# Fitting a nanobody to an ImmA/IrrE family metallo-endopeptidase

This site asks a binder to handle oil and charge together. On the target, an ImmA/IrrE family metallo-endopeptidase from Bacillota, a largely helical surface mixes leucines and aromatic rings with lysines, arginines and glutamates. Covering the nonpolar groups can strip water from their charged neighbours, which then need new partners.

Target sequence: MDIKDILFGFLFEIAKEYKLDVNLEEPGSPIPTCVVPEDRNIFLNYTDVGERKQAFQFAHELGHYLNGDQERCDCDSAILDIKIEYYADRTATKLILKGLSKNSIYFSNLYDLMEICAIPFNMVDCVNELITNQYPSLIASFN

Starting nanobody: QVQLQESGGGLVQPGGSLRLSCAASGTSFGSNAMGWYRQAPGKERELVASITIAGTTDYAESVEGRFTISRDNVKNTLYLQMNSLKPEDTAMYYCRDFVDLSWGQGTQVTVSS

The predicted pose of the binder on its target:
């Protein structure tokens, strides 16, 4: 089972615990990837999304839900979006590293971890802090 | 890893109140989404209440209107205020960090007539 499938299953079990419905959209669906917290729905539209990026996109929407963000399907506030998206990525990054740790998935260096898990580069300080303080065994060079 | 320690359980008469606390340590980025579960003898653990980082709460139908979840991010502590307690609320109560997936050791609540 590849890393993408392991991480997706991990995230799905979290969504299930929160009683969230995870809706995989058919290719070409007009529904974007988003979360509707009041309806307890996450929509995943992977049209033209490479397999490598799919787990992080799911974790990002879970991040919005766990952060308590409002519905994200049709927001047009650029400044609010930047900060909200940053914190959703932080929560997503925490979830991804936890999933890697629970499933004993290790990397030789931090940048390979981030590339394979599709963690955005602006999360590098967050990843480094989590590895140093909480998950040193994920990276061989930190041991 | 987050370490969680529950307290505040005890024996109470029906209609009484208790306030449970859960002290969290090891969370360096501020609070994560948190929740309270309970487990009665011979039953599975069930989610009782949850709270997001922004403070949005959700409750099991069986406790809505009687229980209130809250958090103090300065003290890094999660609370469950339990009012109008019923014998059916008798259980071991656990707190959980939903991002780190940690469990506490539990605190017993017993409601007896």
């Amino acid at each position: 089972m590849d890393i993408k499938d392991i991480l997706f299953g991990f995230l799905f079990e979290i969504a299930k615990e929160y009683k969230l419905d995870v809706n995989l959209e058919e290719p070409g669906s007009p529904i974007p990837t988003c979360v509707v917290p009041e309806d307890r729905n996450i929509f995943l539209n992977y049209t033209d999304v490479g397999e490598r990026k799919q787990a992080f996109q799911f974790a990002h929407e879970l991040g919005h839900y766990l952060n308590g963000d409002q519905e994200r399907c049709d927001c047009d506030s650029a400044i609010l979006d930047i900060k909200i998206e940053y914190y959703a990525d932080r929560t997503a990054t925490k979830l991804i590293l936890k999933g890697l740790s629970k499933n004993s998935i290790y990397f030789s260096n931090l940048y390979d971890l981030m590339e394979i898990c599709a963690i955005p580069f602006n999360m590098v300080d967050c990843v480094n802090e989590l590895i140093t303080n909480q998950y040193p065994s994920l990276i061989a060079s930190f041991n | 890893q987050v370490q969680l320690q529950e307290s505040g359980g005890g024996l109470v008469q029906p209609g009484g109140s208790l306030r449970l606390s859960c002290a969290a340590s090891g969370t360096s980025f501020g609070s994560n989404a948190m929740g309270w579960y309970r487990q009665a003898p011979g039953k599975e653990r069930e989610l009782v209440a949850s709270i997001t980082i922004a403070g949005t709460t959700d409750y099991a139908e069986s406790v809505e209107g009687r229980f209130t979840i809250s958090r103090d991010n300065v003290k890094n502590t999660l609370y469950l205020q339990m009012n109008s307690l019923k014998p059916e609320d008798t259980a071991m109560y656990y707190c959980r960090d939903f991002v780190d997936l940690s469990w506490g050791q539990g605190t017993q609540v017993t409601v007896s007539s």

Numbering runs sequentially along each chain and follows no antibody scheme. All structures and binding effects here are computed, and none has been checked by experiment. Each variant is compared with the reference, meaning the best design so far.

## The CDR loops and the helical face

Q: Could you tell me whether S31E with F98L improves this nanobody's predicted affinity?

A: Yes, predicted affinity improves greatly. In CDR1, S31 has no steady contact, whereas E31 forms salt bridges with target R90 and K94. In CDR3, L98 rests against target Y18 as the phenylalanine does, and adds a backbone hydrogen bond to it. Binder T52 also gains contact with target N67. Placing an acid beside basic residues plausibly helps, though the mutations are not tested separately. Both enter the reference.

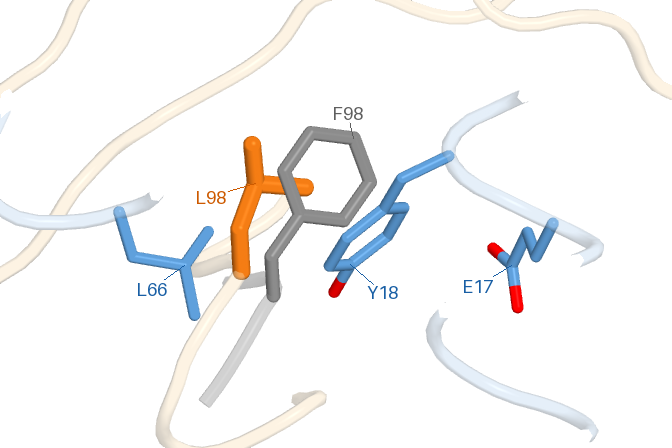
F98L beside target E17, Y18 and L66, with the old side chain gray, the new one orange and target residues blue. Throughout, dashed lines are the polar contacts of just the one model drawn; the text goes by what most predictions agree on, which may be fewer bonds.

Q: Can I order T52S with L101Q without expecting to lose binding?

A: No, predicted binding drops. T52 in CDR2 touches target L66, N67 and G68, while the smaller serine keeps only N67. In CDR3, Q101 retains the leucine's contacts with target I14 and K98 and hydrogen-bonds to Y18, but loses F10. New hydrogen bonds also link binder I53 to target L66 and binder D58 to target Y65, apparently without repaying the lost packing.

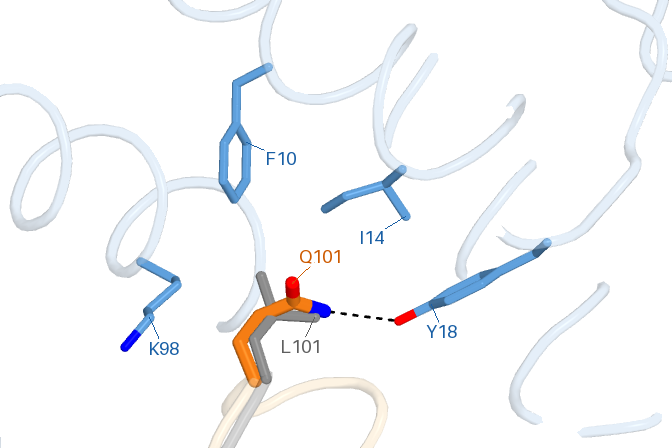
L101Q among target F10, I14, Y18 and K98.

Q: Suppose someone swaps in T52V and L98Y. Is that a predicted upgrade for binding?

A: No, a large predicted downgrade. The nanobody cannot be placed reliably, so its new contacts are unknown. Valine removes the hydroxyl of T52 near target L66, N67 and G68, and tyrosine puts a bulky ring where L98 meets target Y18. Either could be responsible.

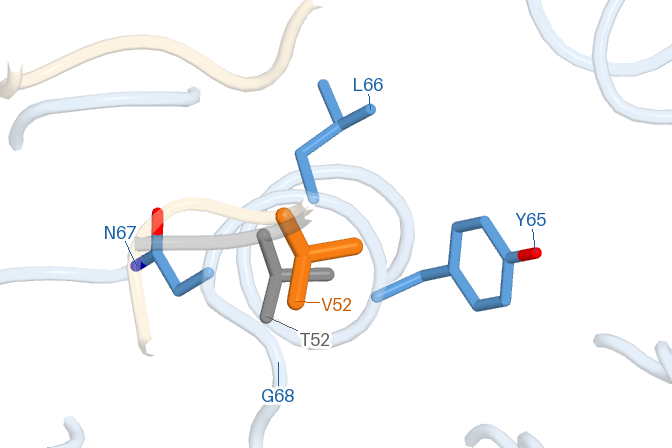
T52V beside target Y65, L66, N67 and G68.

Q: Could you tell me whether T52W with D58F improves computed affinity?

A: No, computed affinity falls sharply. W52 touches target Y65, L66 and G68 but leaves N67. F58, also in CDR2, lies against target R40 without the aspartate's salt bridge. Binder A54 loses its backbone hydrogen bond to target N67 and its contact with G68, and binder V99 loses target L95. The large indole may be pushing CDR2 out of place.

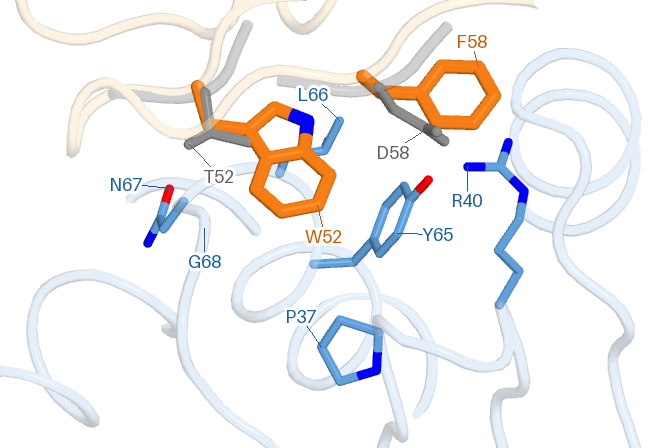
T52W and D58F with target P37, R40, Y65, L66, N67 and G68.

## Around target E17, Y18 and K94

Q: Can I order R96F with V99E and expect binding to hold?

A: No, binding is predicted to drop steeply, and no dependable complex emerges. These CDR3 mutations remove the charge that pairs R96 with target E17 and put an acid where V99 nestles against target T91, K94 and L95. Burying that acid may be costly, even near a lysine.

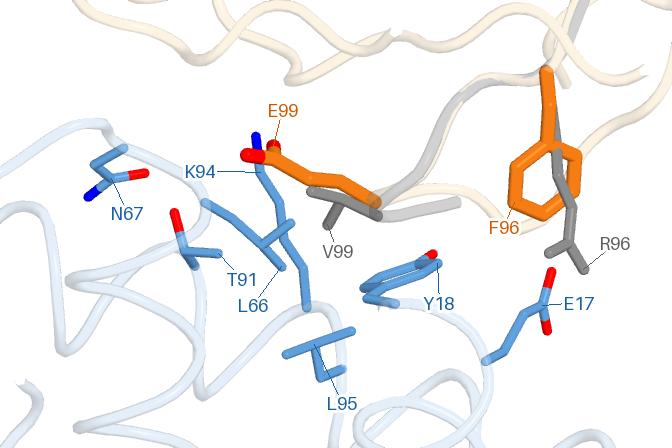
R96F and V99E, overlaid on the reference pose, with target E17, Y18, L66, N67, T91, K94 and L95.

Q: Suppose I53V and R96Y go in together. Is that an upgrade for modelled binding?

A: Yes, a modelled upgrade. In CDR2, V53 keeps the isoleucine's contact with target N67 and adds a backbone-to-backbone hydrogen bond with L66. Y96 gives up the salt bridge to target E17, instead lying against Y18 and hydrogen-bonding to it. Binder L98 gains target L66, while binder T52 loses N67. A closer fit around target Y18 and L66 may outweigh the lost charge pair. Both mutations join S31E and F98L in the reference.

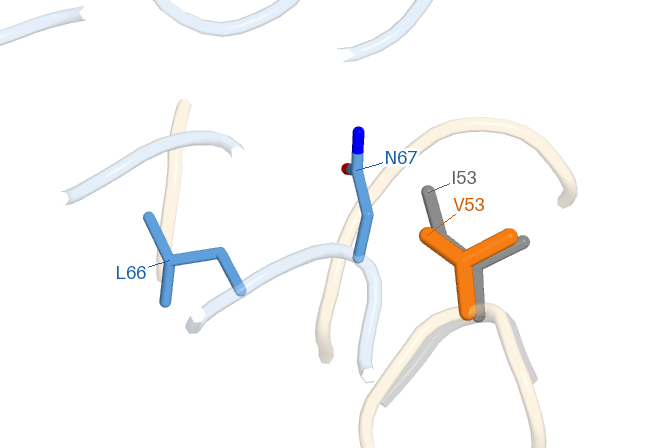
I53V next to target L66 and N67.

Q: Would you tell me whether E31R with L101F improves predicted affinity?

A: No, predicted affinity drops a long way, with no trustworthy placement to inspect. Arginine brings positive charge to where E31 pairs with target R90 and K94, so repulsion is a reasonable suspect. Phenylalanine may also crowd the spot where L101 meets target F10 and K98.

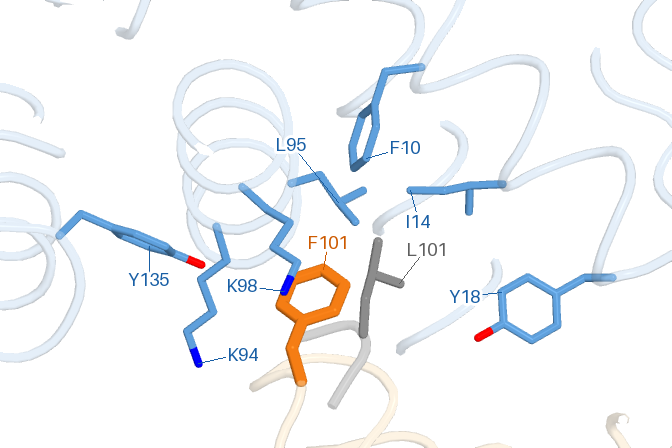
L101F amid target F10, I14, Y18, K94, L95, K98 and Y135.

## CDR1 and CDR3

Q: Can I order T27D with A33L without a predicted loss of binding?

A: No, a heavy loss is predicted, and the complex is too uncertain to explain it. Both positions lie in CDR1. In the reference, T27 only grazes target E129, while A33 sits against target L66. An aspartate might repel that glutamate, and leucine might not fit in the alanine's space.

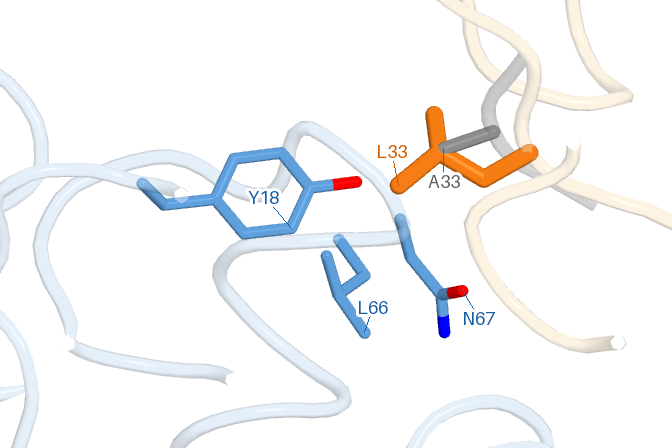
A33L near target Y18, L66 and N67.

Q: Suppose someone introduces E31T and L98F. Is that a computed upgrade?

A: No, a large computed downgrade. T31 hydrogen-bonds to target K94 but cannot supply the glutamate's salt bridges to target R90 and K94. F98 still touches target Y18, yet loses the backbone hydrogen bond and the contact with target L66. Binder Y96 parts from target Y18, and binder V99 from T91. Fresh contacts from binder S50 to target Y18 and binder L101 to target I14 seem too little to compensate.

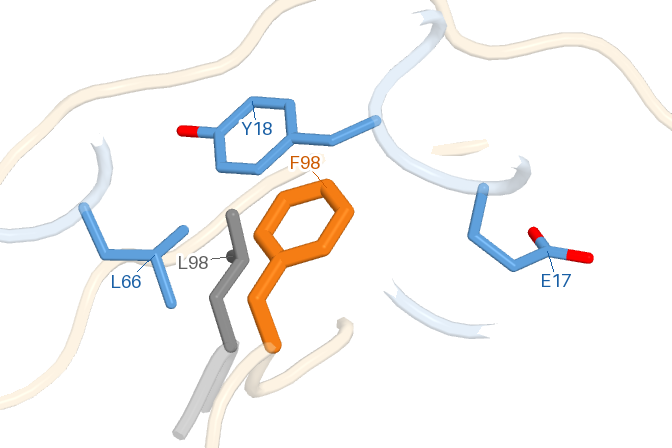
L98F with target E17, Y18 and L66.

Q: May I ask whether E31W with L101F improves modelled affinity?

A: No, modelled affinity is far lower, and the binding geometry is unresolved. Tryptophan offers a broad surface but no negative charge for target R90 and K94. L101F again enlarges the side chain beside target F10 and K98. It comes with the loss of binder E31 here too, so its own effect remains unclear.

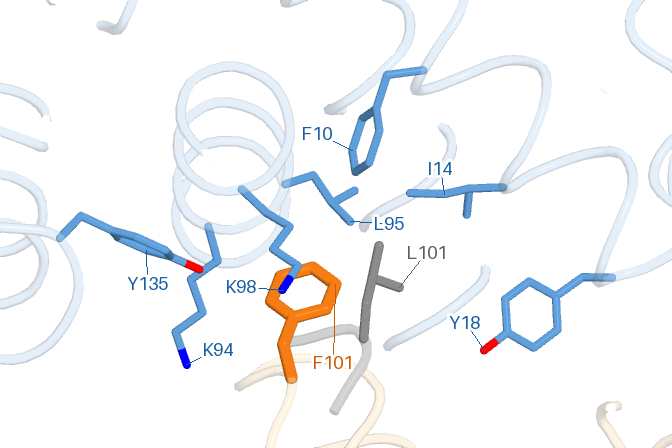
L101F surrounded by target F10, I14, Y18, K94, L95, K98 and Y135.

Q: Can I order A33Q with V99T and expect to keep binding?

A: No, predicted binding weakens greatly, and no reliable arrangement is found. Both mutations make nonpolar contacts more polar. Glutamine adds length and an amide where A33 meets target L66. Threonine keeps the shape of V99 but brings a hydroxyl toward target T91, K94 and L95. Either group might shed water without finding a partner.

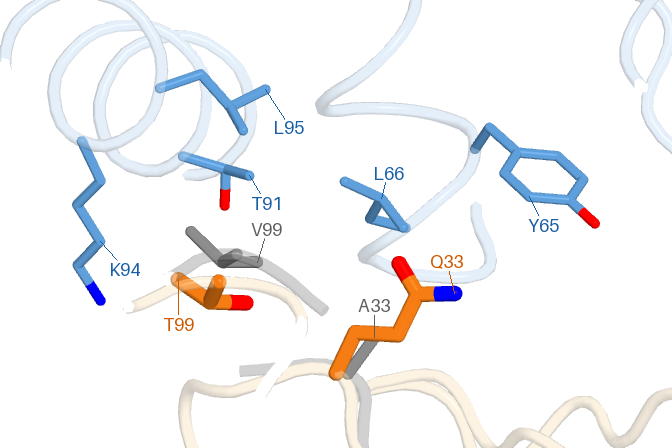
A33Q and V99T, overlaid on the reference pose, with target Y65, L66, T91, K94 and L95.

Q: Suppose Y96R and L98F are swapped in. Is that an upgrade for predicted binding?

A: No, a predicted downgrade. R96 recovers the salt bridge to target E17 at the price of the tyrosine's packing and hydrogen bond with target Y18. Here F98 keeps the leucine's contacts with target Y18 and L66, backbone bond included, and binder L101 gains target I14. This hints that tyrosine suits position 96 better, although a subtler cost from F98 is possible.

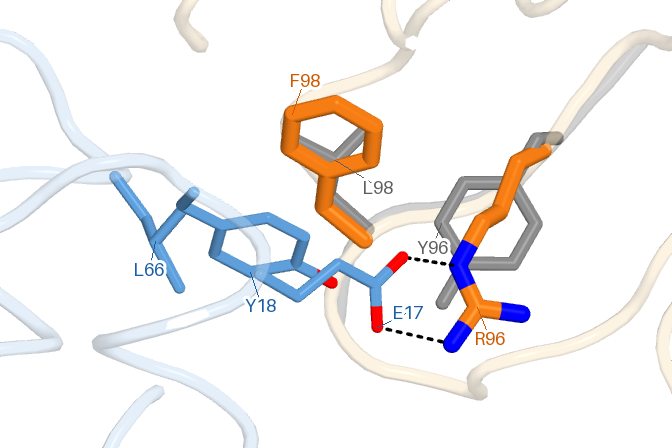
Y96R and L98F beside target E17, Y18 and L66.

## CDR2 and CDR3

Q: Could you say whether T52I with D100Q improves computed affinity?

A: No, computed affinity drops severely, leaving the nanobody's position uncertain. Isoleucine adds bulk and removes a hydroxyl where T52 meets target L66 and G68. In the reference, D100 of CDR3 hydrogen-bonds to target Q134 and has a backbone hydrogen bond to K98. A longer, neutral glutamine might disturb that arrangement.

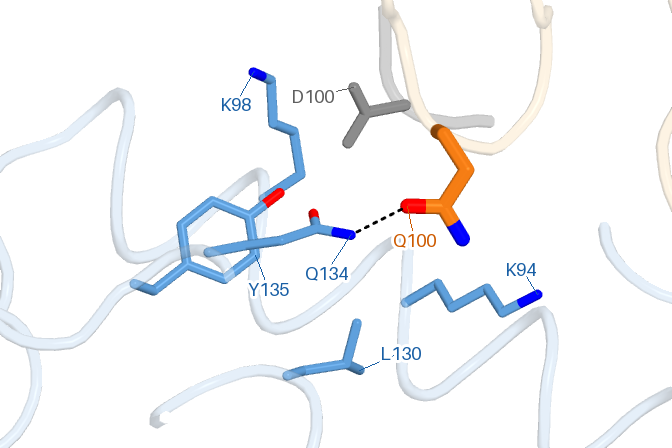
D100Q among target K94, K98, L130, Q134 and Y135.

Q: Can I order V53I with L101Q without expecting weaker binding?

A: No, binding is expected to drop. I53 still touches target N67 but loses the backbone bond to L66. Q101 keeps the leucine's contacts with target F10 and K98 and adds I14, while binder V99 loses target L95. The missing bond may matter, and a polar amide may suit these oily neighbours poorly even when it reaches them.

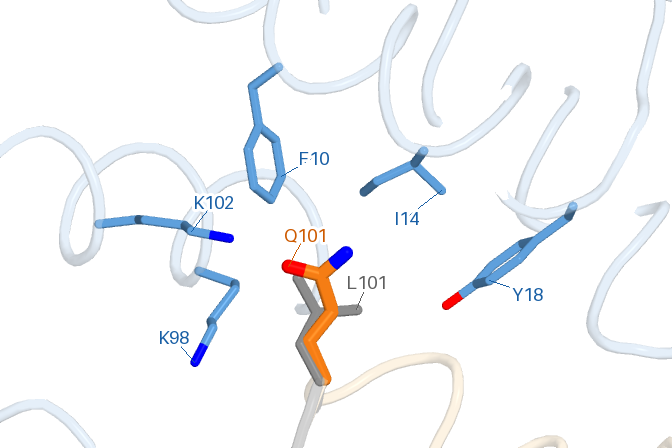
L101Q with target F10, I14, Y18, K98 and K102.

Q: Suppose someone tries T52F and L101P. Is that a modelled upgrade?

A: No, a large modelled downgrade, without a dependable structure to show why. Phenylalanine may be too big for the place T52 occupies against target L66 and G68. Proline constrains the CDR3 backbone and lacks the reach of L101 toward target F10 and K98.

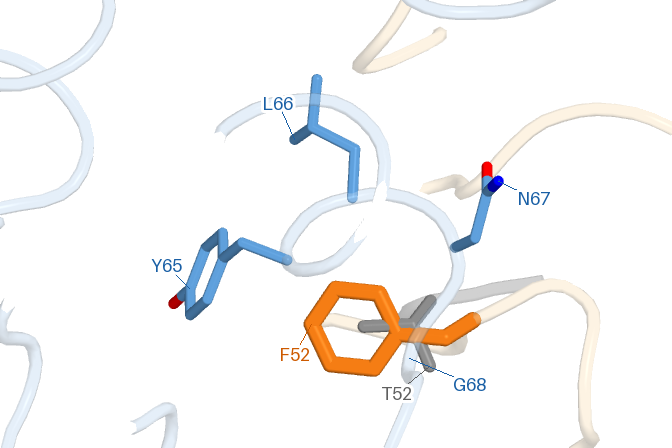
T52F next to target Y65, L66, N67 and G68.

Q: Could you tell me whether D58K with L98F improves predicted affinity?

A: No, predicted affinity drops. The salt bridge between D58 and target R40 gives way to neighbouring positive charges, which probably repel. F98 keeps its contact and backbone bond with target Y18 but loses L66. Hydrogen bonds from binder framework residue Y37 to target E17 and from binder V53 to target L66 also disappear, as does binder V99's contact with target L95.

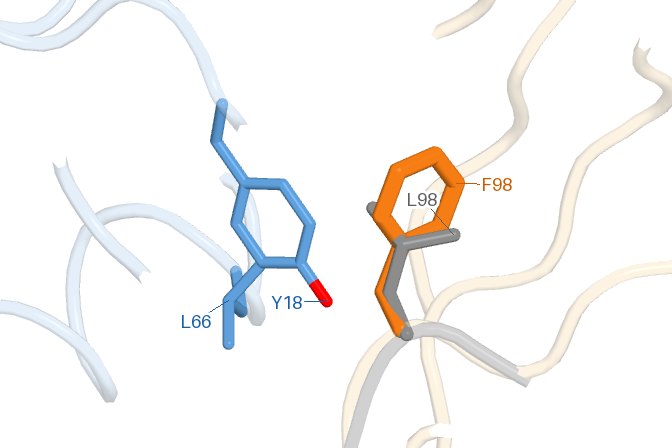
L98F beside target Y18 and L66.

Q: Can I order L98A with V99I and expect binding to hold?

A: No, computed binding is much weaker, and the new contacts cannot be established. Alanine removes most of the side chain that L98 sets against target Y18 and L66. Isoleucine is only a little larger than V99, but space beside target T91, K94 and L95 may be tight.

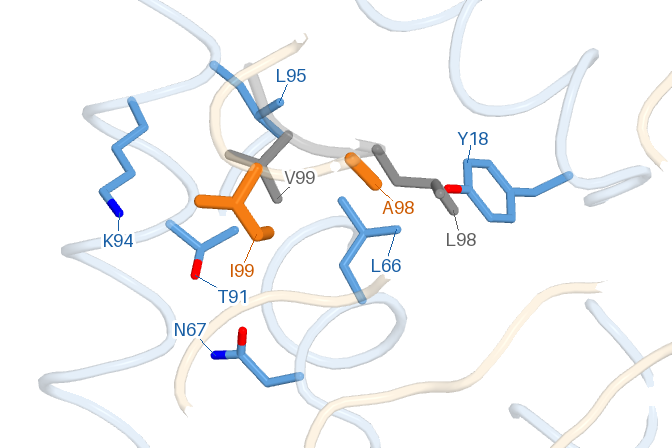
L98A and V99I with target Y18, L66, N67, T91, K94 and L95.

Q: Suppose E31Y and L101P go in. Is that a predicted upgrade?

A: No, a large predicted downgrade, with no convincing fit to the target. Tyrosine cannot replace the salt bridges from E31 to target R90 and K94, and proline may distort CDR3 where L101 meets target F10 and K98. Their contributions cannot be separated.

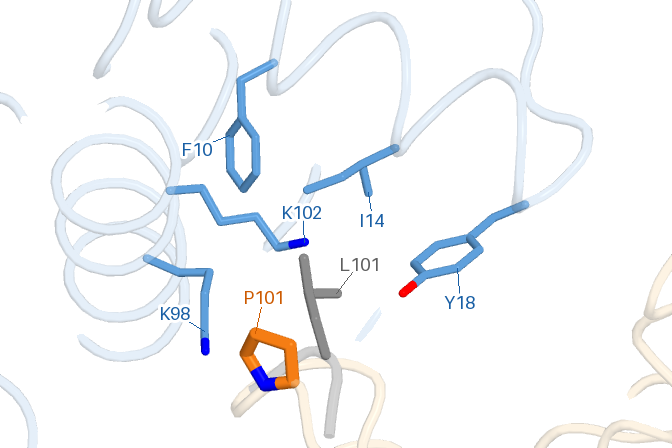
L101P, overlaid on the reference pose, with target F10, I14, Y18, K98 and K102.

## The whole interface

The best design carries S31E, I53V, R96Y and F98L. It is predicted to bind far better than the starting nanobody, and its interface is modelled with confidence.

Final sequence: QVQLQESGGGLVQPGGSLRLSCAASGTSFGENAMGWYRQAPGKERELVASITVAGTTDYAESVEGRFTISRDNVKNTLYLQMNSLKPEDTAMYYCYDLVDLSWGQGTQVTVSS

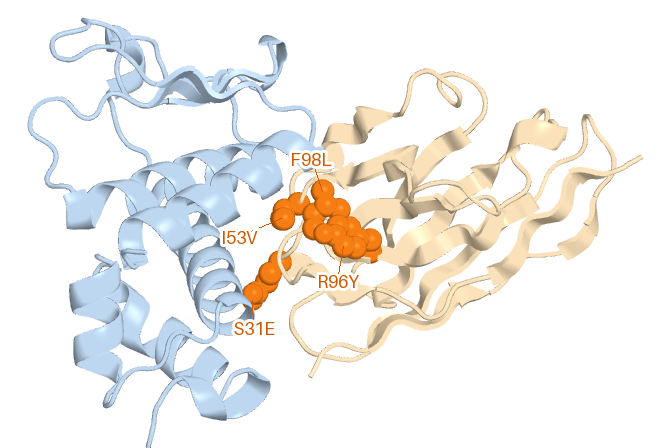
The final complex, with the target pale blue, the binder pale orange and side chains that differ from the start as orange spheres.

Because mutations come in pairs, preferences at single positions are inferences. The predictions favor acids at binder position 31, facing target R90 and K94, and at 58, facing target R40. Along target L66 to G68 they favor the binder's compact A33, T52, V53 and A54, the latter two bonding backbone to backbone.

In CDR3, they favor tyrosine at 96 and leucine at 98 against target Y18, valine at 99 against target T91, K94 and L95, and leucine at 101 against target F10 and K98. Binder N32, Y37 and D100 supply hydrogen bonds to target K94, E17 and Q134, respectively.

The predictions argue against losing the acid at binder position 31 or 58, adding bulk at 33 or 52, placing polar side chains at 99 or 101, and putting proline at 101.